# Side-chain changes in an antibody Fv against a bacterial cupin

Target, a bacterial cupin type-2 domain-containing protein: MTEGAMRLQAMATLLMENDRVRVWRYDFEPGAETGWHVHGHEYVITTLTDCALVLELPDGERRESFIPSGSAYSRPKGTEHNVINGGPAPMSFVEVELKDA

Starting Fv, heavy (HC) and light (LC) variable domains: VH: EVQLQESGPSLVKPSQTLSLTCSVTGDSVSKKAWSWIRKFPGNKLEYMGYINRKGIAYYHPSLKSRISITRDTSKNQYYLQLNSVTTEDTATYYCARYSLKYWGQGTSVTVSS VL: DIVLTQSPATLSVTPGDSVSLSCRASQSVEDYLHWYQQKSHESPRLLIKYATKSISGIPSRFSGSGSGTDFTLSINSVETEDFGMYFCQQGDGYYSTFGGGTKLEIK

The two are predicted to dock like this:
């Protein structure tokens, strides 16, 4: 679905939420993206597949990053970007938002 | 070539509001994110905040109650306001594009009676 | 806030020497670590982005390495124009912090 400049959107599924965390699953077809966003919390990513990321940044630059399946990393509150599946295969990860106490 | 230039007062009295302007040429204020940074006496740098492409500003938590960053896209400018200044706000103030590749030359601000 | 500790505070060298400047983070910043040079009466100049990424227009004698908490800026064969302050910075947004700097000076 590239006809008419259709941007593929990542599928976000809420897995659970309590007063300390909110947990999402993201599924990306090749070329799918989250859209531009700012994270209101520190968050942890755990990868369910290999993830070939393309990140679009606030000053118009891009960076590529490859994260193997089964990896974890965190990003601070205030991270602002668009996340794109830059690889040829579907990718998935879990995002755990850490709410302020 | 992207160029940034700070302007504003060099002397501000305690308890007043510091107001600075950043004029941008060679790039579009409305299409990028833009930052304010300051350098204290003694070479200590502090990231103050930025305004994003949608005109929404984000601030370092230590300044959040006193700082405002705004823009005027028709003038290709963005602004810093810092309320209730004290002598501890004496610093050189820089505007910079979000990635911090392009900086203004800096403007020295003294807070003194 | 993530604290960045730069060492040494001052490094005195002769032009032609090769040097390494250290930046250590109080917790992992992965590769979100950037290096700047600032000479007297000038604004900071970006040297290295994301720990190791070269910047167009920066001499190749500048290189960065490290990840996580321990980072190094290397200058191969220091030139007279390289003397000044060097700062590291972590992060990309309003949560970002800077190190205290290393002064590179002529011996």

Numbering runs sequentially along each chain, and residues without an HC or LC prefix are the target's. All structures and binding effects here were predicted, not measured.

At the start, the HC covered the target's P58–D59 loop and reached W36 and E80. The LC lay across strand residues R63, Y73 and R75 and the loop at P76.

## The P58 loop and the R75 strand

The first mutant combined HC Y98K and LC Y32V. HC Y98 had rested on P58 and D59, and LC Y32 had hydrogen-bonded to R75. Predicted binding was impaired relative to the start. The lysine kept only P58, the valine touched R75 without bonding, and HC backbone bonds to the loop disappeared. Either lost ring could have been responsible.

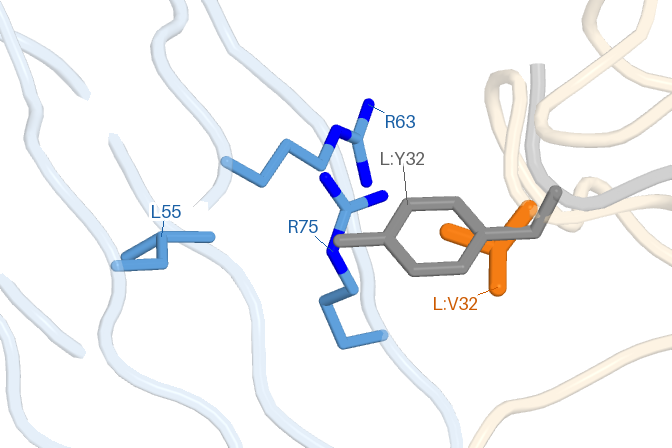
LC Y32V near R63 and R75, with the old side chain gray, the new one orange and target residues blue. Dashes in these pictures mark polar contacts in a single prediction; only those that persist from model to model count as bonds in the text.

LC Y95L replaced a tyrosine lying against P76. Binding rose in the model, making this the best design so far. Leucine also lay against P76, and the contacts did not explain the gain.

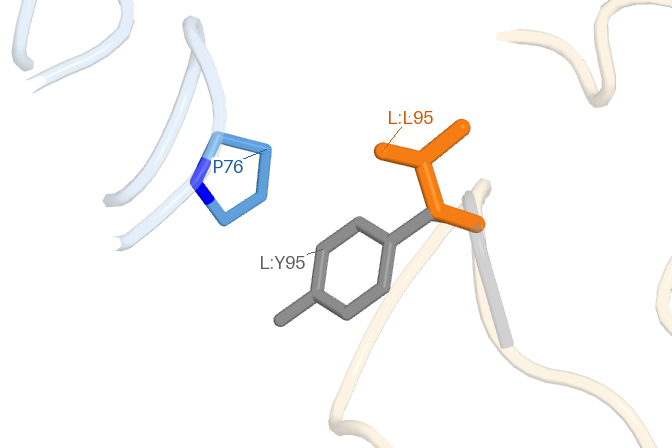
LC Y95L beside P76, with the old binder laid onto the new pose.

Next came LC E30Y, G91D and L95R. LC E30 had touched Y73 and paired with R75, LC G91 had no steady partner, and LC L95 met P76. The complex seemed more tightly bound in prediction, and all three were carried forward. LC Y30 settled on I67, LC D91 took over the salt bridge to R75, and LC R95 paired with E42. Better charge matching may have helped, though no change was isolated.

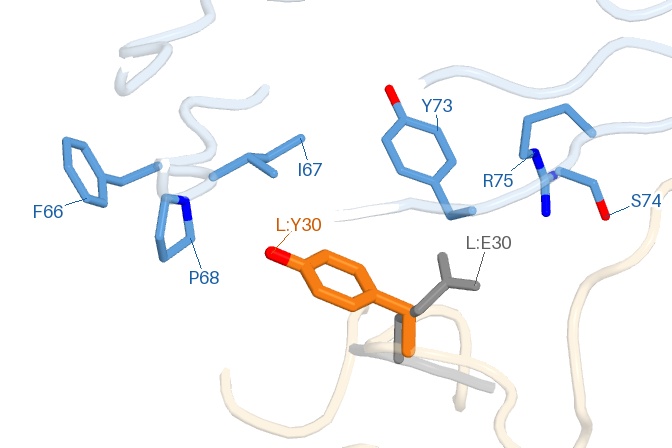
LC E30Y with I67, Y73 and R75.

HC Y98S, LC D92T and LC R95K altered, respectively, a faint contact with P58 and D59, packing on P76, and the E42 salt bridge. The modelled interaction was far weaker than that of the best design so far. Lysine still paired with E42, but serine and threonine only grazed the target, and HC R97 and HC S99 lost contacts with D59. Loosening around that loop may have contributed.

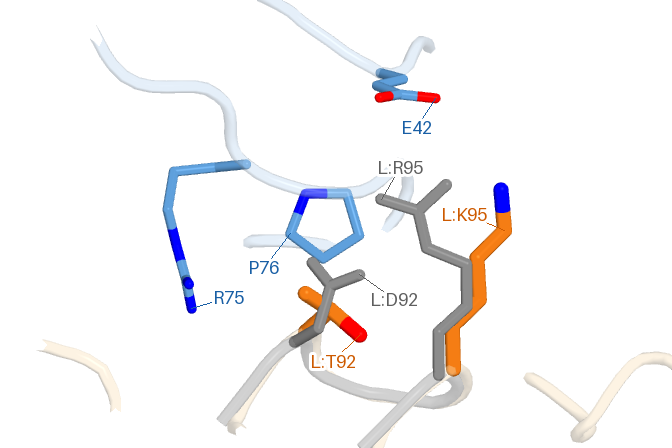
LC R95K and D92T near E42, R75 and P76.

## The LC face, from R63 to P76

LC Y32M and Y50L replaced tyrosines resting on R75 and R63, respectively. Predicted binding improved, and both were kept. Methionine reached I67 and Y73, leucine spread along R63, E64 and S65, and HC A33 regained its backbone bond to P58. The slimmer side chains perhaps let the Fv seat more closely.

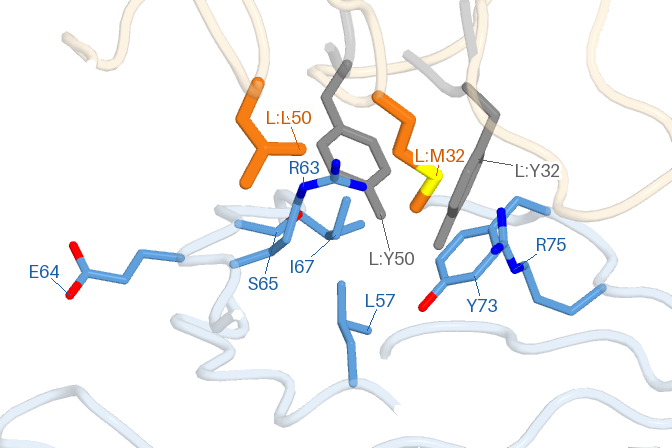
LC Y50L and Y32M with R63, E64, S65, I67 and Y73.

The next mutant carried HC K31E, HC S99G and LC D31N. HC K31 had skimmed P58, HC S99 had hydrogen-bonded to D59 and R63, and LC D31 to S65 and the F66 backbone. The combination hurt predicted binding badly. Glutamate found no steady partner, glycine only brushed D59, and asparagine bonded to the E64 backbone instead. HC salt bridges to D59 and E61 also vanished, suggesting a disrupted polar network.

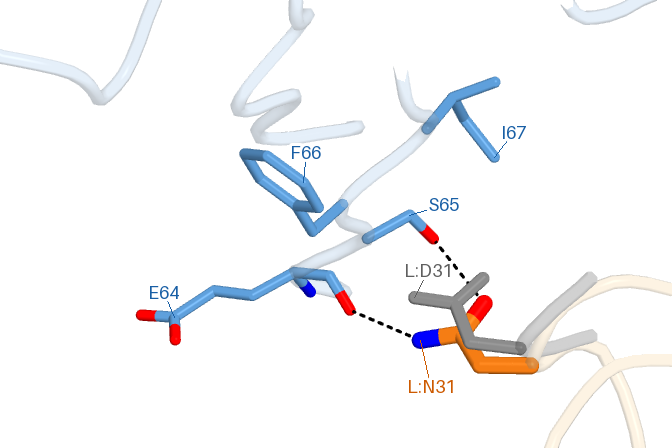
LC D31N beside E64, S65 and F66.

LC H34K replaced a histidine that packed against and hydrogen-bonded to R63. Against the best design so far, computed binding was impaired. Lysine made no lasting contact, plausibly because a positive charge is a poor neighbor for arginine.

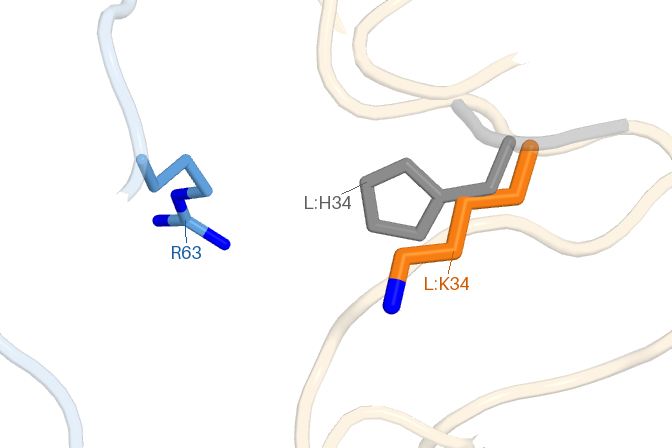
LC H34K beside R63.

LC Y30W, D92W and Y94W were tried together. LC Y30 had covered I67 and S71–Y73, LC D92 had paired with R75, and LC Y94 had met P76 and the K77 backbone. Binding dropped sharply in the model. The tryptophans all touched the target, but the LC D92 salt bridge went, as did contacts with E61, R62 and S65. Added bulk apparently did not make up for those losses.

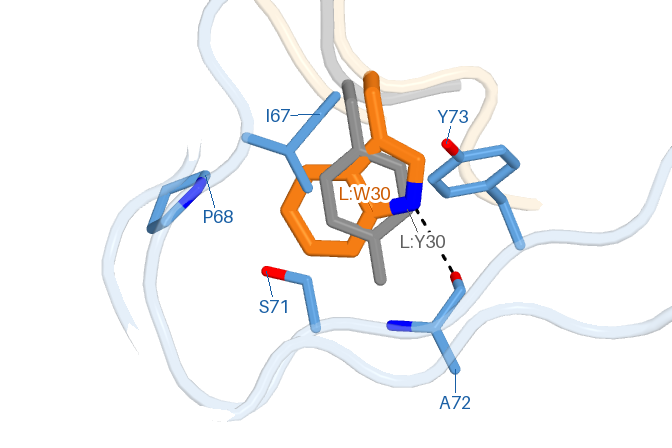
LC Y30W with I67, P68, S71, A72 and Y73.

Another mutant joined HC A33P, LC Y30E and LC G93T. HC A33 had bonded backbone to backbone with P58, LC Y30 had occupied the I67–Y73 patch, and LC G93 had no steady contact. The predicted complex seemed far more loosely bound. Threonine reached P76, but proline, lacking an amide hydrogen, lost the P58 bond, and glutamate covered less of the patch. Either loss could have mattered.

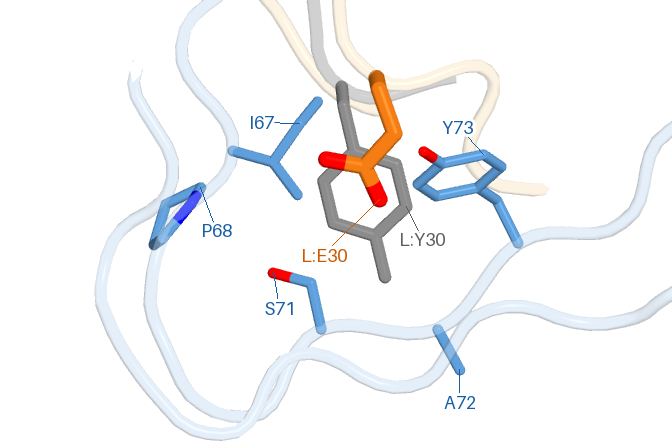
LC Y30E with I67, S71, A72 and Y73.

LC D31V and K53R replaced the aspartate bonded to S65 and F66 and a lysine grazing E64. The computed interaction was much weaker than that of the best design so far. Valine lost steady contact, and arginine only skimmed E64–F66. Valine's side chain cannot hydrogen-bond, which likely suited this polar strand poorly.

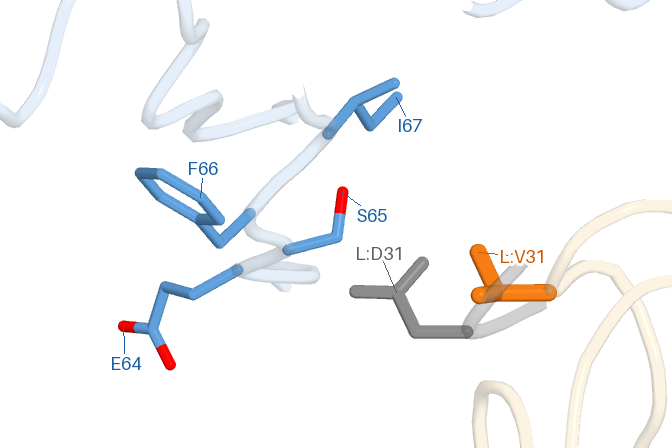
LC D31V beside E64, S65 and F66.

LC M32Y, D91G and R95Y restored starting residues. LC M32 had touched I67 and Y73, LC D91 had engaged R63 and R75, and LC R95 had met E42, S74 and P76. Predicted binding deteriorated greatly. LC Y32 shifted to S65, glycine only brushed R63, and LC Y95 hydrogen-bonded to E42 without a charge to offer. Lost charge pairing was a plausible cause, although LC D92 picked up R63.

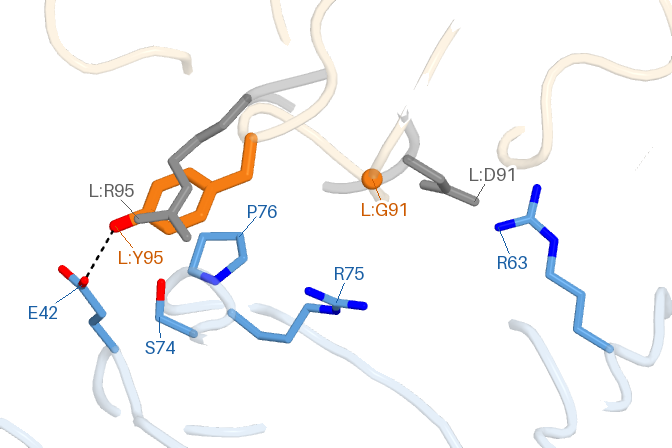
LC R95Y and D91G among E42, R63, S74, R75 and P76.

HC Y50N and LC D91T replaced a tyrosine bonded to the G78 backbone and the aspartate that paired with R63 and backbone-bonded to R75. Together they hurt modelled binding. Asparagine, probably too short, lost contact, while neutral threonine only grazed R75. Their separate costs were unresolved.

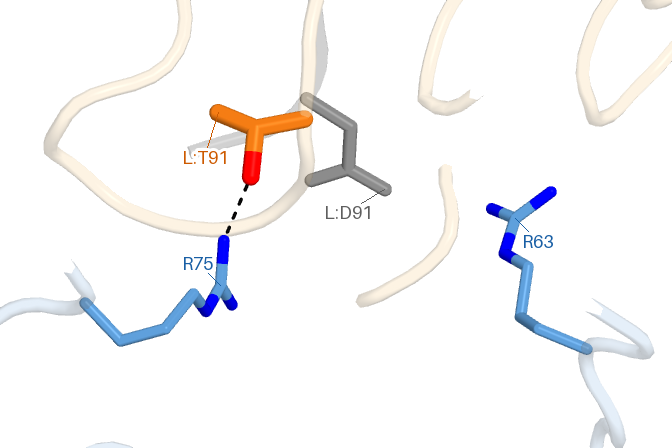
LC D91T near R63 and R75.

## The P58–S65 stretch and its neighbors

HC R53G, HC R97E and LC L50H came next. HC R53 had touched W36 and P58 and paired with E80, HC R97 had paired with D59 and E61, and LC L50 had lain along R63–S65. Predicted binding was severely impaired relative to the best design so far. Histidine kept leucine's contacts, but glycine made none, and glutamate put a like charge beside D59. Losing the arginines at this acidic surface was the likelier cause.

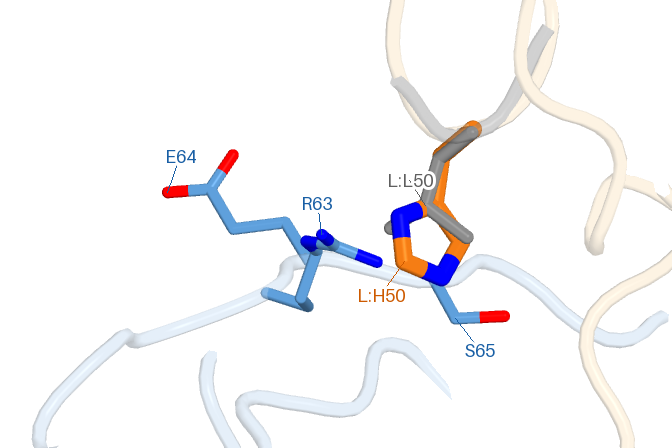
LC L50H along R63, E64 and S65.

LC L50E and D92Y replaced the leucine on R63–S65 and an aspartate paired with R75. Binding fell steeply in the model. Glutamate gained a salt bridge to R63 but left E64 and S65. Tyrosine bonded to the A72 backbone and packed on Y73, which LC Y30 and LC M32 both lost. The new contacts seemingly displaced more useful ones.

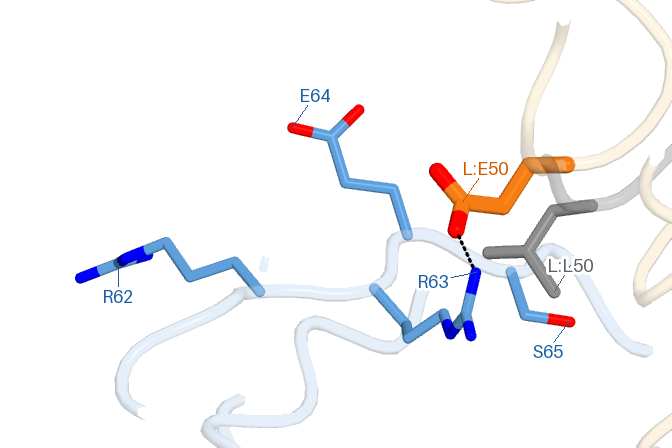
LC L50E beside R63, E64 and S65.

HC Y98I replaced the ring resting on P58 and D59. The complex seemed more loosely bound in prediction. Isoleucine touched the same residues, so the contacts offered no explanation, though a flat ring may fit against proline better.

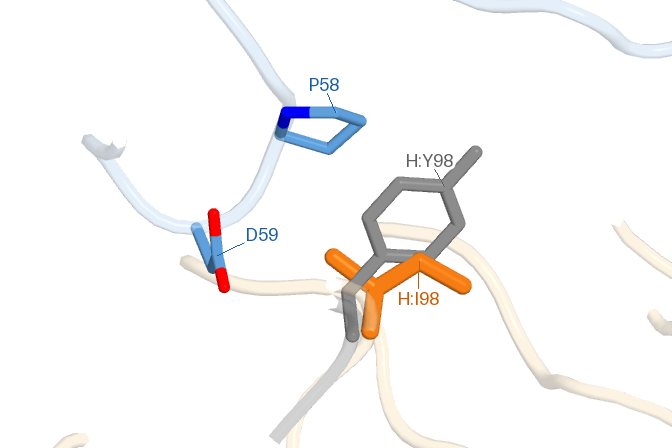
HC Y98I beside P58 and D59.

## The resulting interface

The best design overall carried LC E30Y, Y32M, Y50L, G91D and Y95R, with the HC unchanged. It was predicted to bind far better than the start, with a confidently modelled interface.

Final sequence: VH: EVQLQESGPSLVKPSQTLSLTCSVTGDSVSKKAWSWIRKFPGNKLEYMGYINRKGIAYYHPSLKSRISITRDTSKNQYYLQLNSVTTEDTATYYCARYSLKYWGQGTSVTVSS VL: DIVLTQSPATLSVTPGDSVSLSCRASQSVYDMLHWYQQKSHESPRLLIKLATKSISGIPSRFSGSGSGTDFTLSINSVETEDFGMYFCQQDDGYRSTFGGGTKLEIK

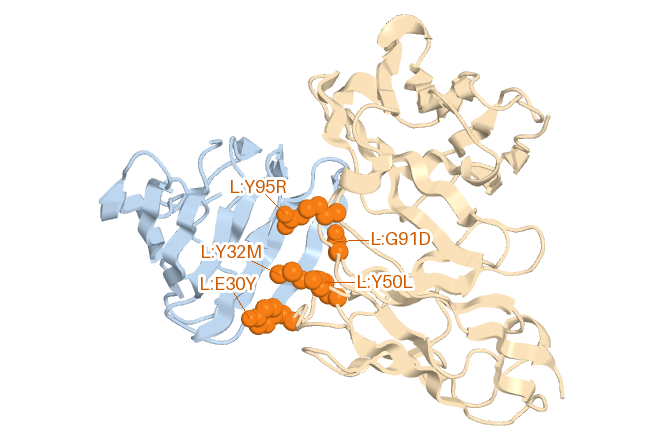
The final complex, with the target pale blue, the binder pale orange and side chains that differ from the start as orange spheres.

The predictions favored charges matched to each patch: arginine at HC 53 for E80, at HC 97 for D59 and E61, and at LC 95 for E42, with aspartates at LC 91 and 92 for R63 and R75. They favored tyrosine at LC 30 and methionine at LC 32 over I67 and Y73, leucine at LC 50 along R63–S65, and tyrosine at HC 98 against P58. The preferred design also kept hydrogen bonds from the HC A33 backbone, HC Y50, HC S99, LC D31 and LC H34.

They disfavored like charges beside D59 or R63, removing those hydrogen bonds, and crowding the LC loops with tryptophan. Only the HC Y98 and LC H34 preferences rested on single changes; the rest were inferred from combinations.